# Nanobody edits against a KEOPS Pcc1-like subunit

The target was the KEOPS complex Pcc1-like subunit from Ignisphaera aggregans.

Target sequence: MNVVNTLSNKADLVLNLSGDECNMTEIIYNSIFAEVINPANVGKIITKITLDNCSIKIHVEADTISHLRAFLNSILYLINTSIGIIKIGKEFKQSQTQK

Starting nanobody, numbered sequentially along the chain: QVQLVESGGGSVQAGGSLRLSCAASGNISNVILLGWFRQAPGKEREGVAALIPRTGDTYYADSVKGRFTVSLDNAKNTVYLQMNSLKPEDTALYYCAATELYDKHALLSVGLWLYWGQGTQVTVSA

Structure prediction before any mutation:
Amino acid sequence: MNVVNTLSNKADLVLNLSGDECNMTEIIYNSIFAEVINPANVGKIITKITLDNCSIKIHVEADTISHLRAFLNSILYLINTSIGIIKIGKEFKQSQTQK
Amino acid sequence: QVQLVESGGGSVQAGGSLRLSCAASGNISNVILLGWFRQAPGKEREGVAALIPRTGDTYYADSVKGRFTVSLDNAKNTVYLQMNSLKPEDTALYYCAATELYDKHALLSVGLWLYWGQGTQVTVSA
């Protein structure tokens, strides 16, 4: 019982969106926030998500390596999907305004 | 990094109401949970209520459900605890707290919370 508030499987994810992509950062943060704090089917987990300028940082601690991997895979999928949707939207908007 | 300042404590008769306020300042943009704890003399500090600023979801200790309401004014970065139907057992030093950590199985656990105010006294007389 001496180490009850520590989970042994840890990871940090960092997403940096520099330059013209920095404005996407808050949108991506908002799209992933709920899944980071209440992920499905990952067991006992402790999470932290921060937004700082053009950067999103996610810290996760999990009770098993399998749960850590499941969490990371889910969040990476969601981040990639979010980035893709935003870029498609930018390309569509640019196509509509070009002559 | 996060500063928390409580106010609104005082003395009230059983059955009465009080509203506590906690002004949050500093680097608060990444705070995941805001909440209230209390400590009666000779007892351990215990969680009372918690709120997720970004979603508005709230959580309560069983002893206060239906009587206490936690809320947030985003414009003022101020979290409130509305305490109704107060009992002598609610007499305690009430602390505002904040954390950047989330553990859905231990939201009201003292060890999860990183930042603390100095506390405001609530005294409920019979």

All structures and outcomes here came from computation, and none was confirmed by experiment.

## 1. Y102->E

Predicted affinity fell with Y102->E, in CDR3. The edit traded an aromatic ring for a negative charge, but neither the starting baseline nor the variant had a reliable pose, so no contact could account for the drop.

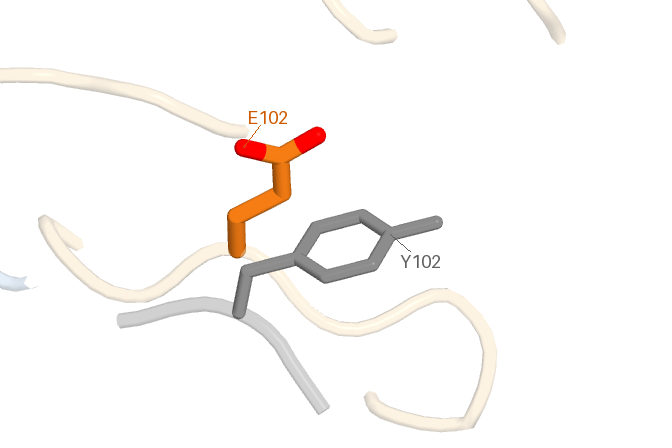
Y102->E, with the old binder laid onto the new pose and no target residue near enough to draw; close-ups show old side chains in gray, new ones in orange and target residues in blue. Dashes in these pictures mark polar contacts in a single prediction; only those that persist from model to model count as bonds in the text.

## 2. E100->S

E100->S lowered computed binding. A small hydroxyl replaced a longer, acidic side chain in CDR3. The nanobody's placement remained uncertain, and the baseline kept its glutamate.

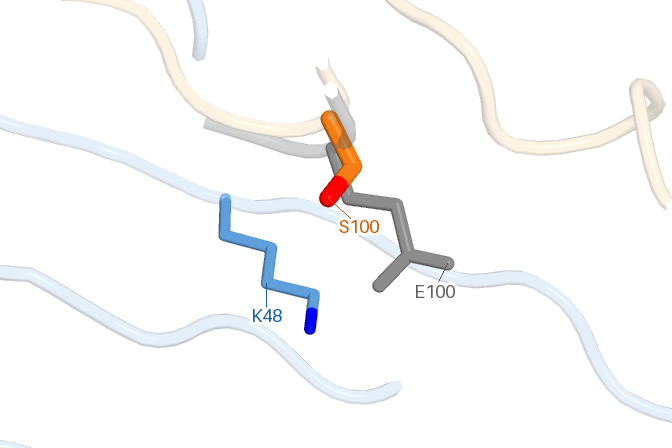
E100->S, shown with target K48.

## 3. Y102->N

With Y102->N, predicted affinity fell, and the model again found no convincing pose. Since neutral asparagine and charged glutamate both did worse than tyrosine, losing the ring may have mattered more than adding a charge.

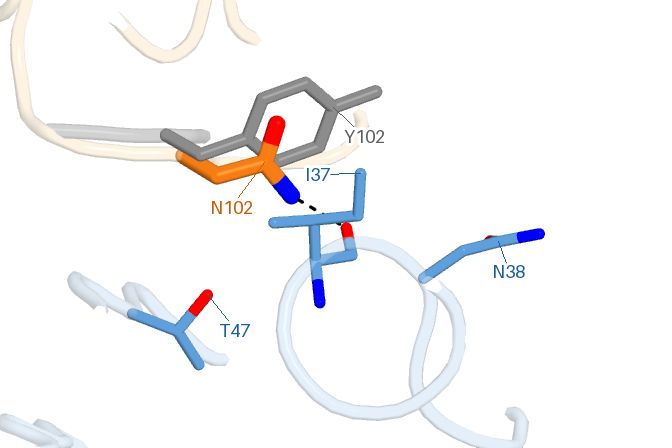
Y102->N near target I37, N38 and T47.

## 4. R54->K

R54->K, in CDR2, left computed binding about level. Lysine preserved the positive charge and much of arginine's reach. The pose was still unresolved, and the edit was not adopted.

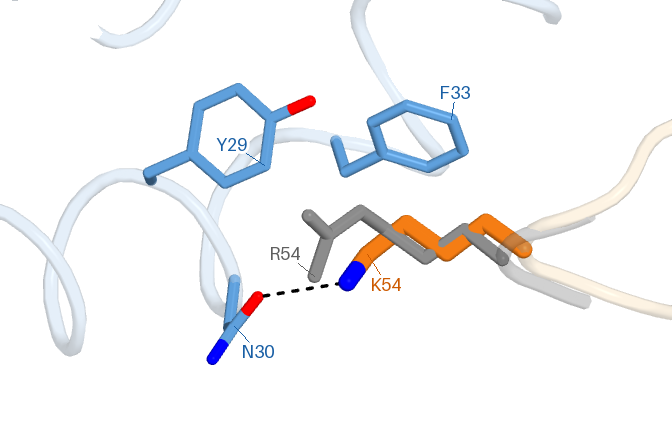
R54->K with target Y29, N30 and F33.

## 5. R54->N

Computed binding went down with R54->N. There were no dependable contacts to compare, but the contrast with lysine suggested that this position benefited from length, positive charge or both.

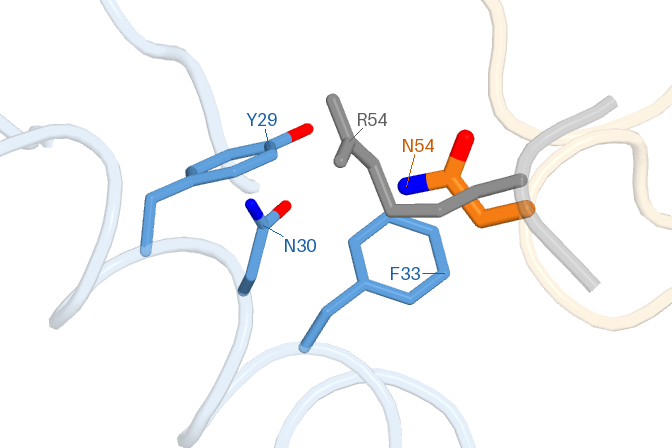
R54->N beside target Y29, N30 and F33.

## 6. L101->R

L101->R raised predicted affinity and became the baseline. The previously uncertain complex now had a defined pose, in which this CDR3 arginine hydrogen-bonded to the backbone of target N5 and packed against target I46.

Arginine's hydrocarbon stem can lie against a nonpolar residue while its tip donates hydrogen bonds. Leucine offers only the packing, so the added polar anchor probably helped settle the loop.

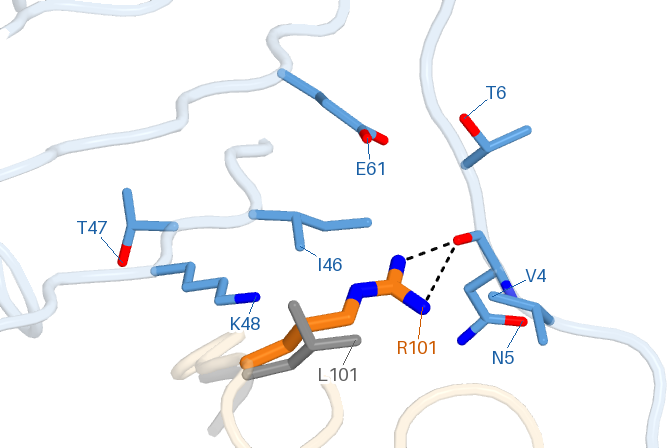
L101->R among target V4, N5, T6, I46, T47, K48 and E61.

## 7. Y102->L

Predicted affinity fell sharply with Y102->L. In the baseline, Y102 rested against target I37, on a helix, and made a backbone-to-backbone hydrogen bond with target T47, on a strand. The variant had no trustworthy pose. Hydrophobic character alone was apparently insufficient, and tyrosine's flat ring or its hydroxyl may have been needed.

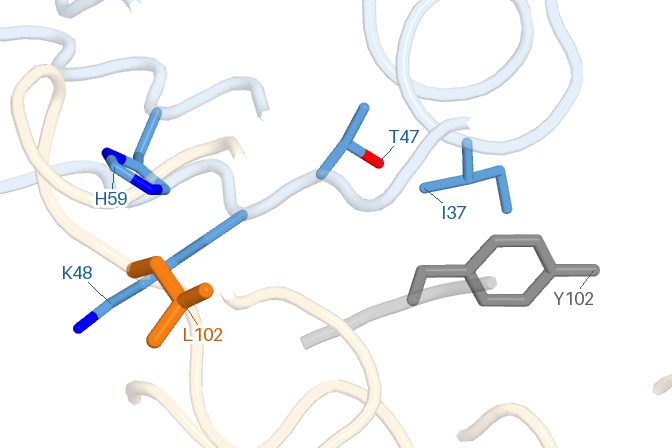
Y102->L, with the variant laid onto the earlier design's pose, near target I37, T47, K48 and H59.

## 8. G111->L

G111->L brought computed binding down. The backbone of G111, in CDR3, had hydrogen-bonded to the backbone of target N5, and with leucine the pose became uncertain. Glycine permits close approach and unusual backbone angles, either of which a bulky side chain could have prevented.

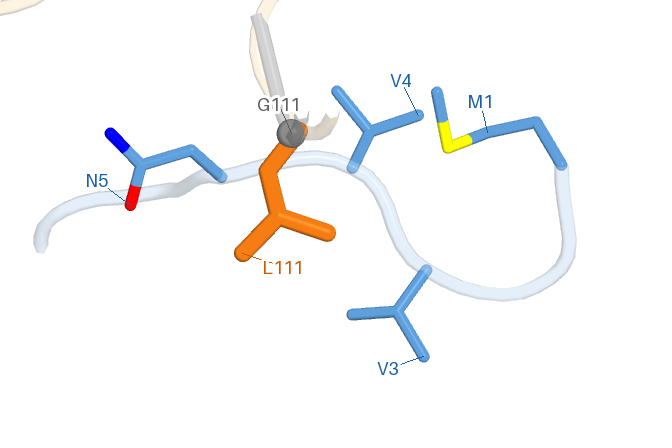
G111->L with target M1, V3, V4 and N5.

## 9. Y102->A

Y102->A caused a large fall in predicted affinity. The pose that had included packing on target I37 and backbone pairing with target T47 no longer held. Alanine can make the same backbone bond in principle, so the tyrosine side chain probably kept the loop positioned for it.

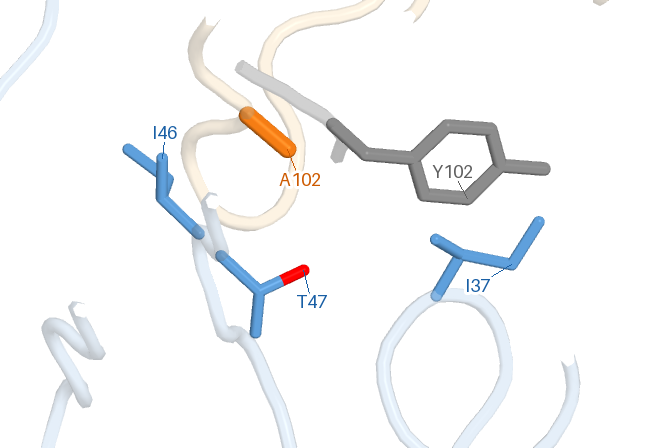
Y102->A, with the variant laid onto the earlier design's pose, near target I37, I46 and T47.

## 10. S109->I

Computed binding went down steeply after S109->I. This CDR3 serine had hydrogen-bonded to target N5, whereas the variant could not be placed reliably. Isoleucine lacks a hydroxyl and adds branched bulk, and either difference could have disturbed this polar contact.

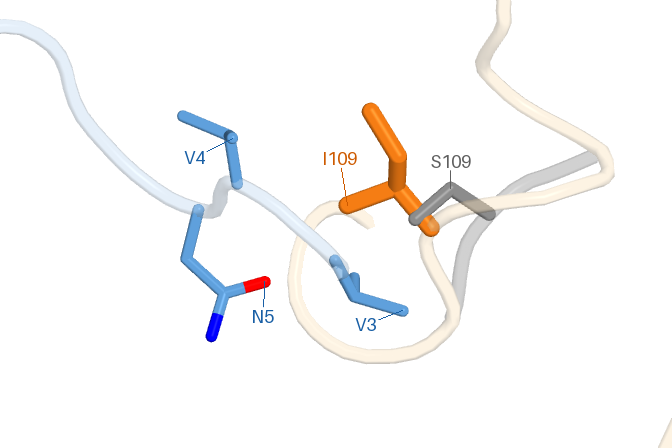
S109->I alongside target V3, V4 and N5.

## 11. D103->G

With D103->G, predicted affinity fell. D103, in CDR3, had packed against target I46, and removing its side chain left the pose in doubt. Glycine may have both given up that contact and made the loop too flexible.

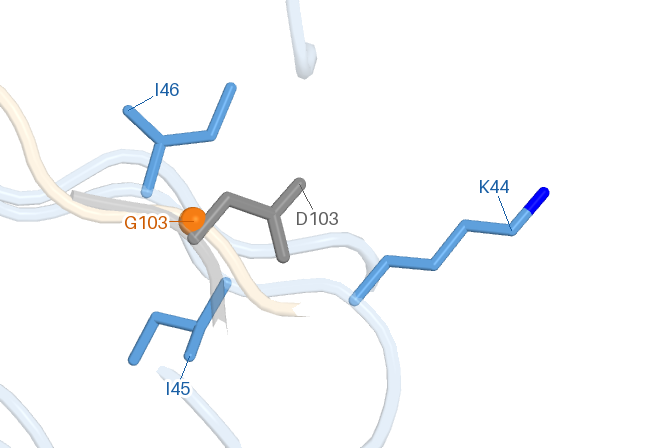
D103->G next to target K44, I45 and I46.

## 12. G111->V

G111->V lowered predicted affinity. As with leucine, the pose containing the backbone bond to target N5 gave way to an uncertain one. Even this smaller branched residue did worse than glycine, consistent with tight space or a demanding backbone shape.

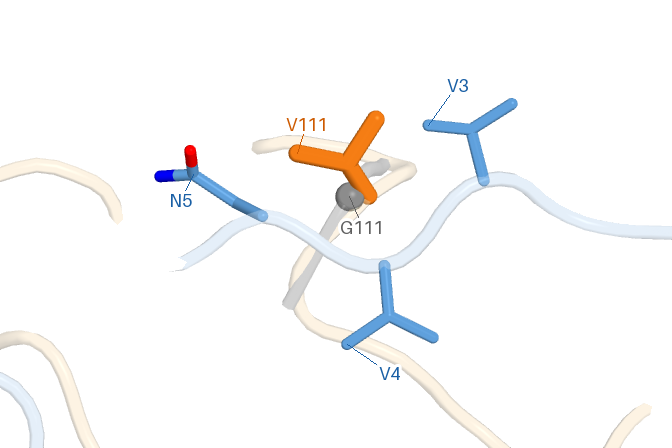
G111->V with target V3, V4 and N5.

## 13. D103->I

D103->I sent computed binding far down. Although the aspartate had lain against hydrophobic target I46, the more hydrophobic isoleucine yielded no dependable pose. Together with the glycine variant, this suggested that aspartate's charge or shape mattered, perhaps because target K44 was nearby.

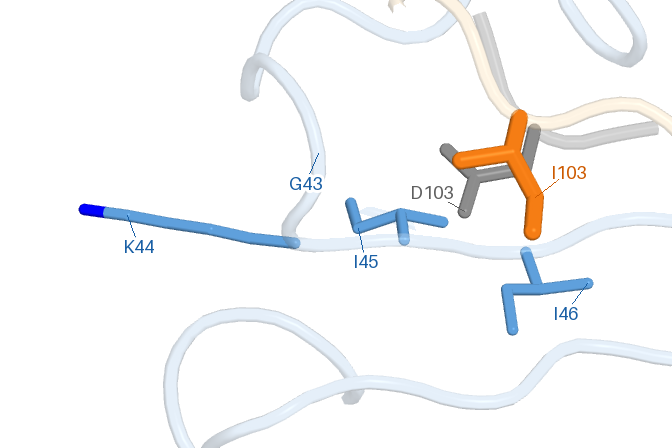
D103->I near target G43, K44, I45 and I46.

## 14. L114->E

Predicted affinity rose with L114->E, which joined R101 in the baseline. Neither leucine nor glutamate at this CDR3 position touched the target consistently, so the contacts did not explain the gain. An indirect effect on loop shape or overall charge was possible.

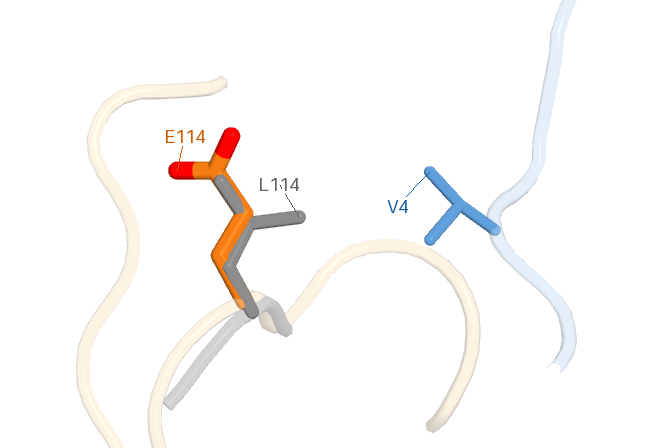
L114->E, shown with target V4.

## 15. N30->H

Computed binding was essentially unchanged by N30->H, in the binder's CDR1. Both side chains packed on target T50, but asparagine hydrogen-bonded to the backbone of target L51, while histidine bonded to target D52. One polar contact seemed to compensate for the other, and the baseline retained asparagine.

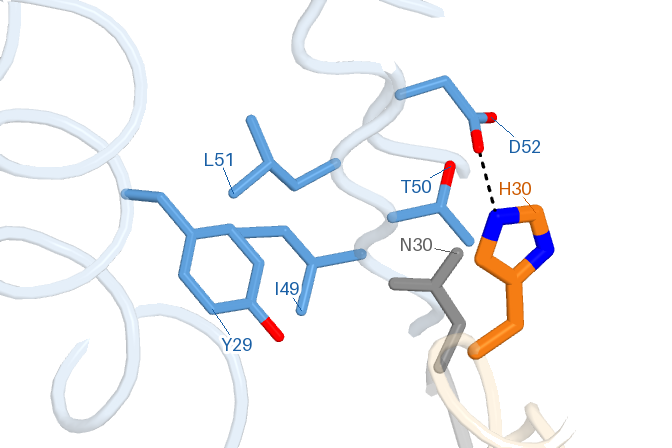
Binder N30->H among target Y29, I49, T50, L51 and D52.

## 16. E100->N

E100->N reduced predicted affinity. Glutamate had both packed against target K48 and formed a salt bridge with it, while asparagine kept only the packing.

Other CDR3 contacts shifted too. Binder H105 gained packing on target K44, and binder V110 on target N2, but the hydrogen bond from binder K104 to target N38 disappeared, as did the backbone bond between binder G111 and target N5. Serine had also done worse here, so the negative charge was probably important, although these other losses may have contributed.

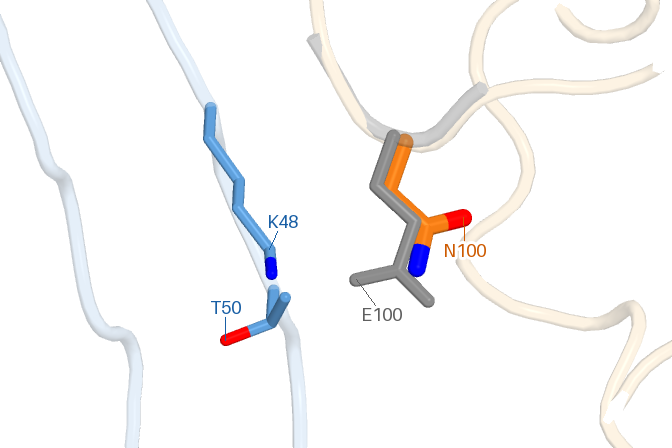
E100->N with target K48 and T50.

## 17. H105->Q

Computed binding went up with H105->Q, and the edit was carried forward. The CDR3 histidine had only grazed target G43 and K44, whereas glutamine hydrogen-bonded to the backbone of G43. Its flexible amide may have reached this loop more easily than a rigid ring could.

Binder Y102 also gained a hydrogen bond to the backbone of target I37, while binder K104 lost one to the backbone of target P39. The benefit may therefore have reflected a wider adjustment of CDR3.

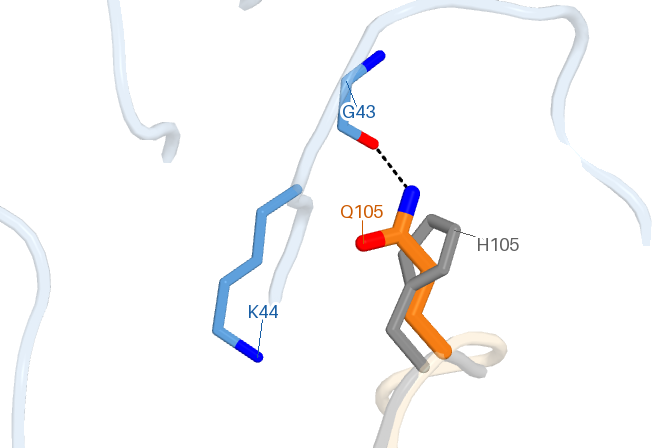
H105->Q beside target G43 and K44.

## The resulting design and the target's preferences

The best design carried L101->R + L114->E + H105->Q. Its predicted affinity was far above that of the start, although the modelled interface was only moderately confident.

Final sequence: QVQLVESGGGSVQAGGSLRLSCAASGNISNVILLGWFRQAPGKEREGVAALIPRTGDTYYADSVKGRFTVSLDNAKNTVYLQMNSLKPEDTALYYCAATERYDKQALLSVGLWEYWGQGTQVTVSA

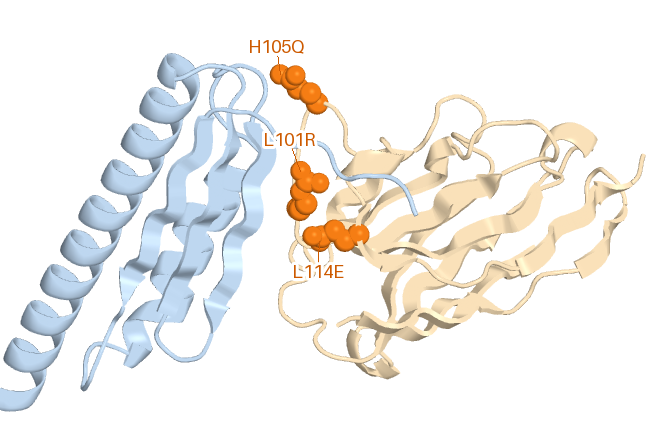
The whole final complex, with the target in pale blue, the binder in pale orange and the side chains that differ from the start as orange spheres.

CDR3 carried most of the interface. The predictions favored an acid at binder position 100, opposite target K48, and arginine at 101, which packed on target V4 and I46 and bonded to the backbone of N5. They favored tyrosine at 102, which packed on target V36 and I37 and made hydrogen bonds to the backbones of I37 and T47. Aspartate suited 103, where it lay on target I46 and, in the final model, formed a salt bridge with target K44. Glutamine was preferred to histidine at 105, and glutamate to leucine at 114, the latter for no clear structural reason.

CDR1 and CDR2 supplied the remaining contacts. Binder I32 and I52 both packed on target F33, and I52 also on target I37, though neither was varied. Binder R54 formed a salt bridge with target E26, packed on target Y29 and F33, and hydrogen-bonded to target N30. A long, positive side chain appeared to suit that position, with the caveat that it was tested only before a pose emerged. Binder position 30 accepted either asparagine or histidine against target T50.

The predictions argued against removing the acids at binder positions 100 and 103, replacing Y102 with smaller, nonaromatic residues, or putting branched hydrophobic side chains at S109 and G111, the partners of target N5. Overall, they favored side chains that combined packing with a well-placed hydrogen bond or charge, while every attempt to add hydrophobic bulk lowered computed binding.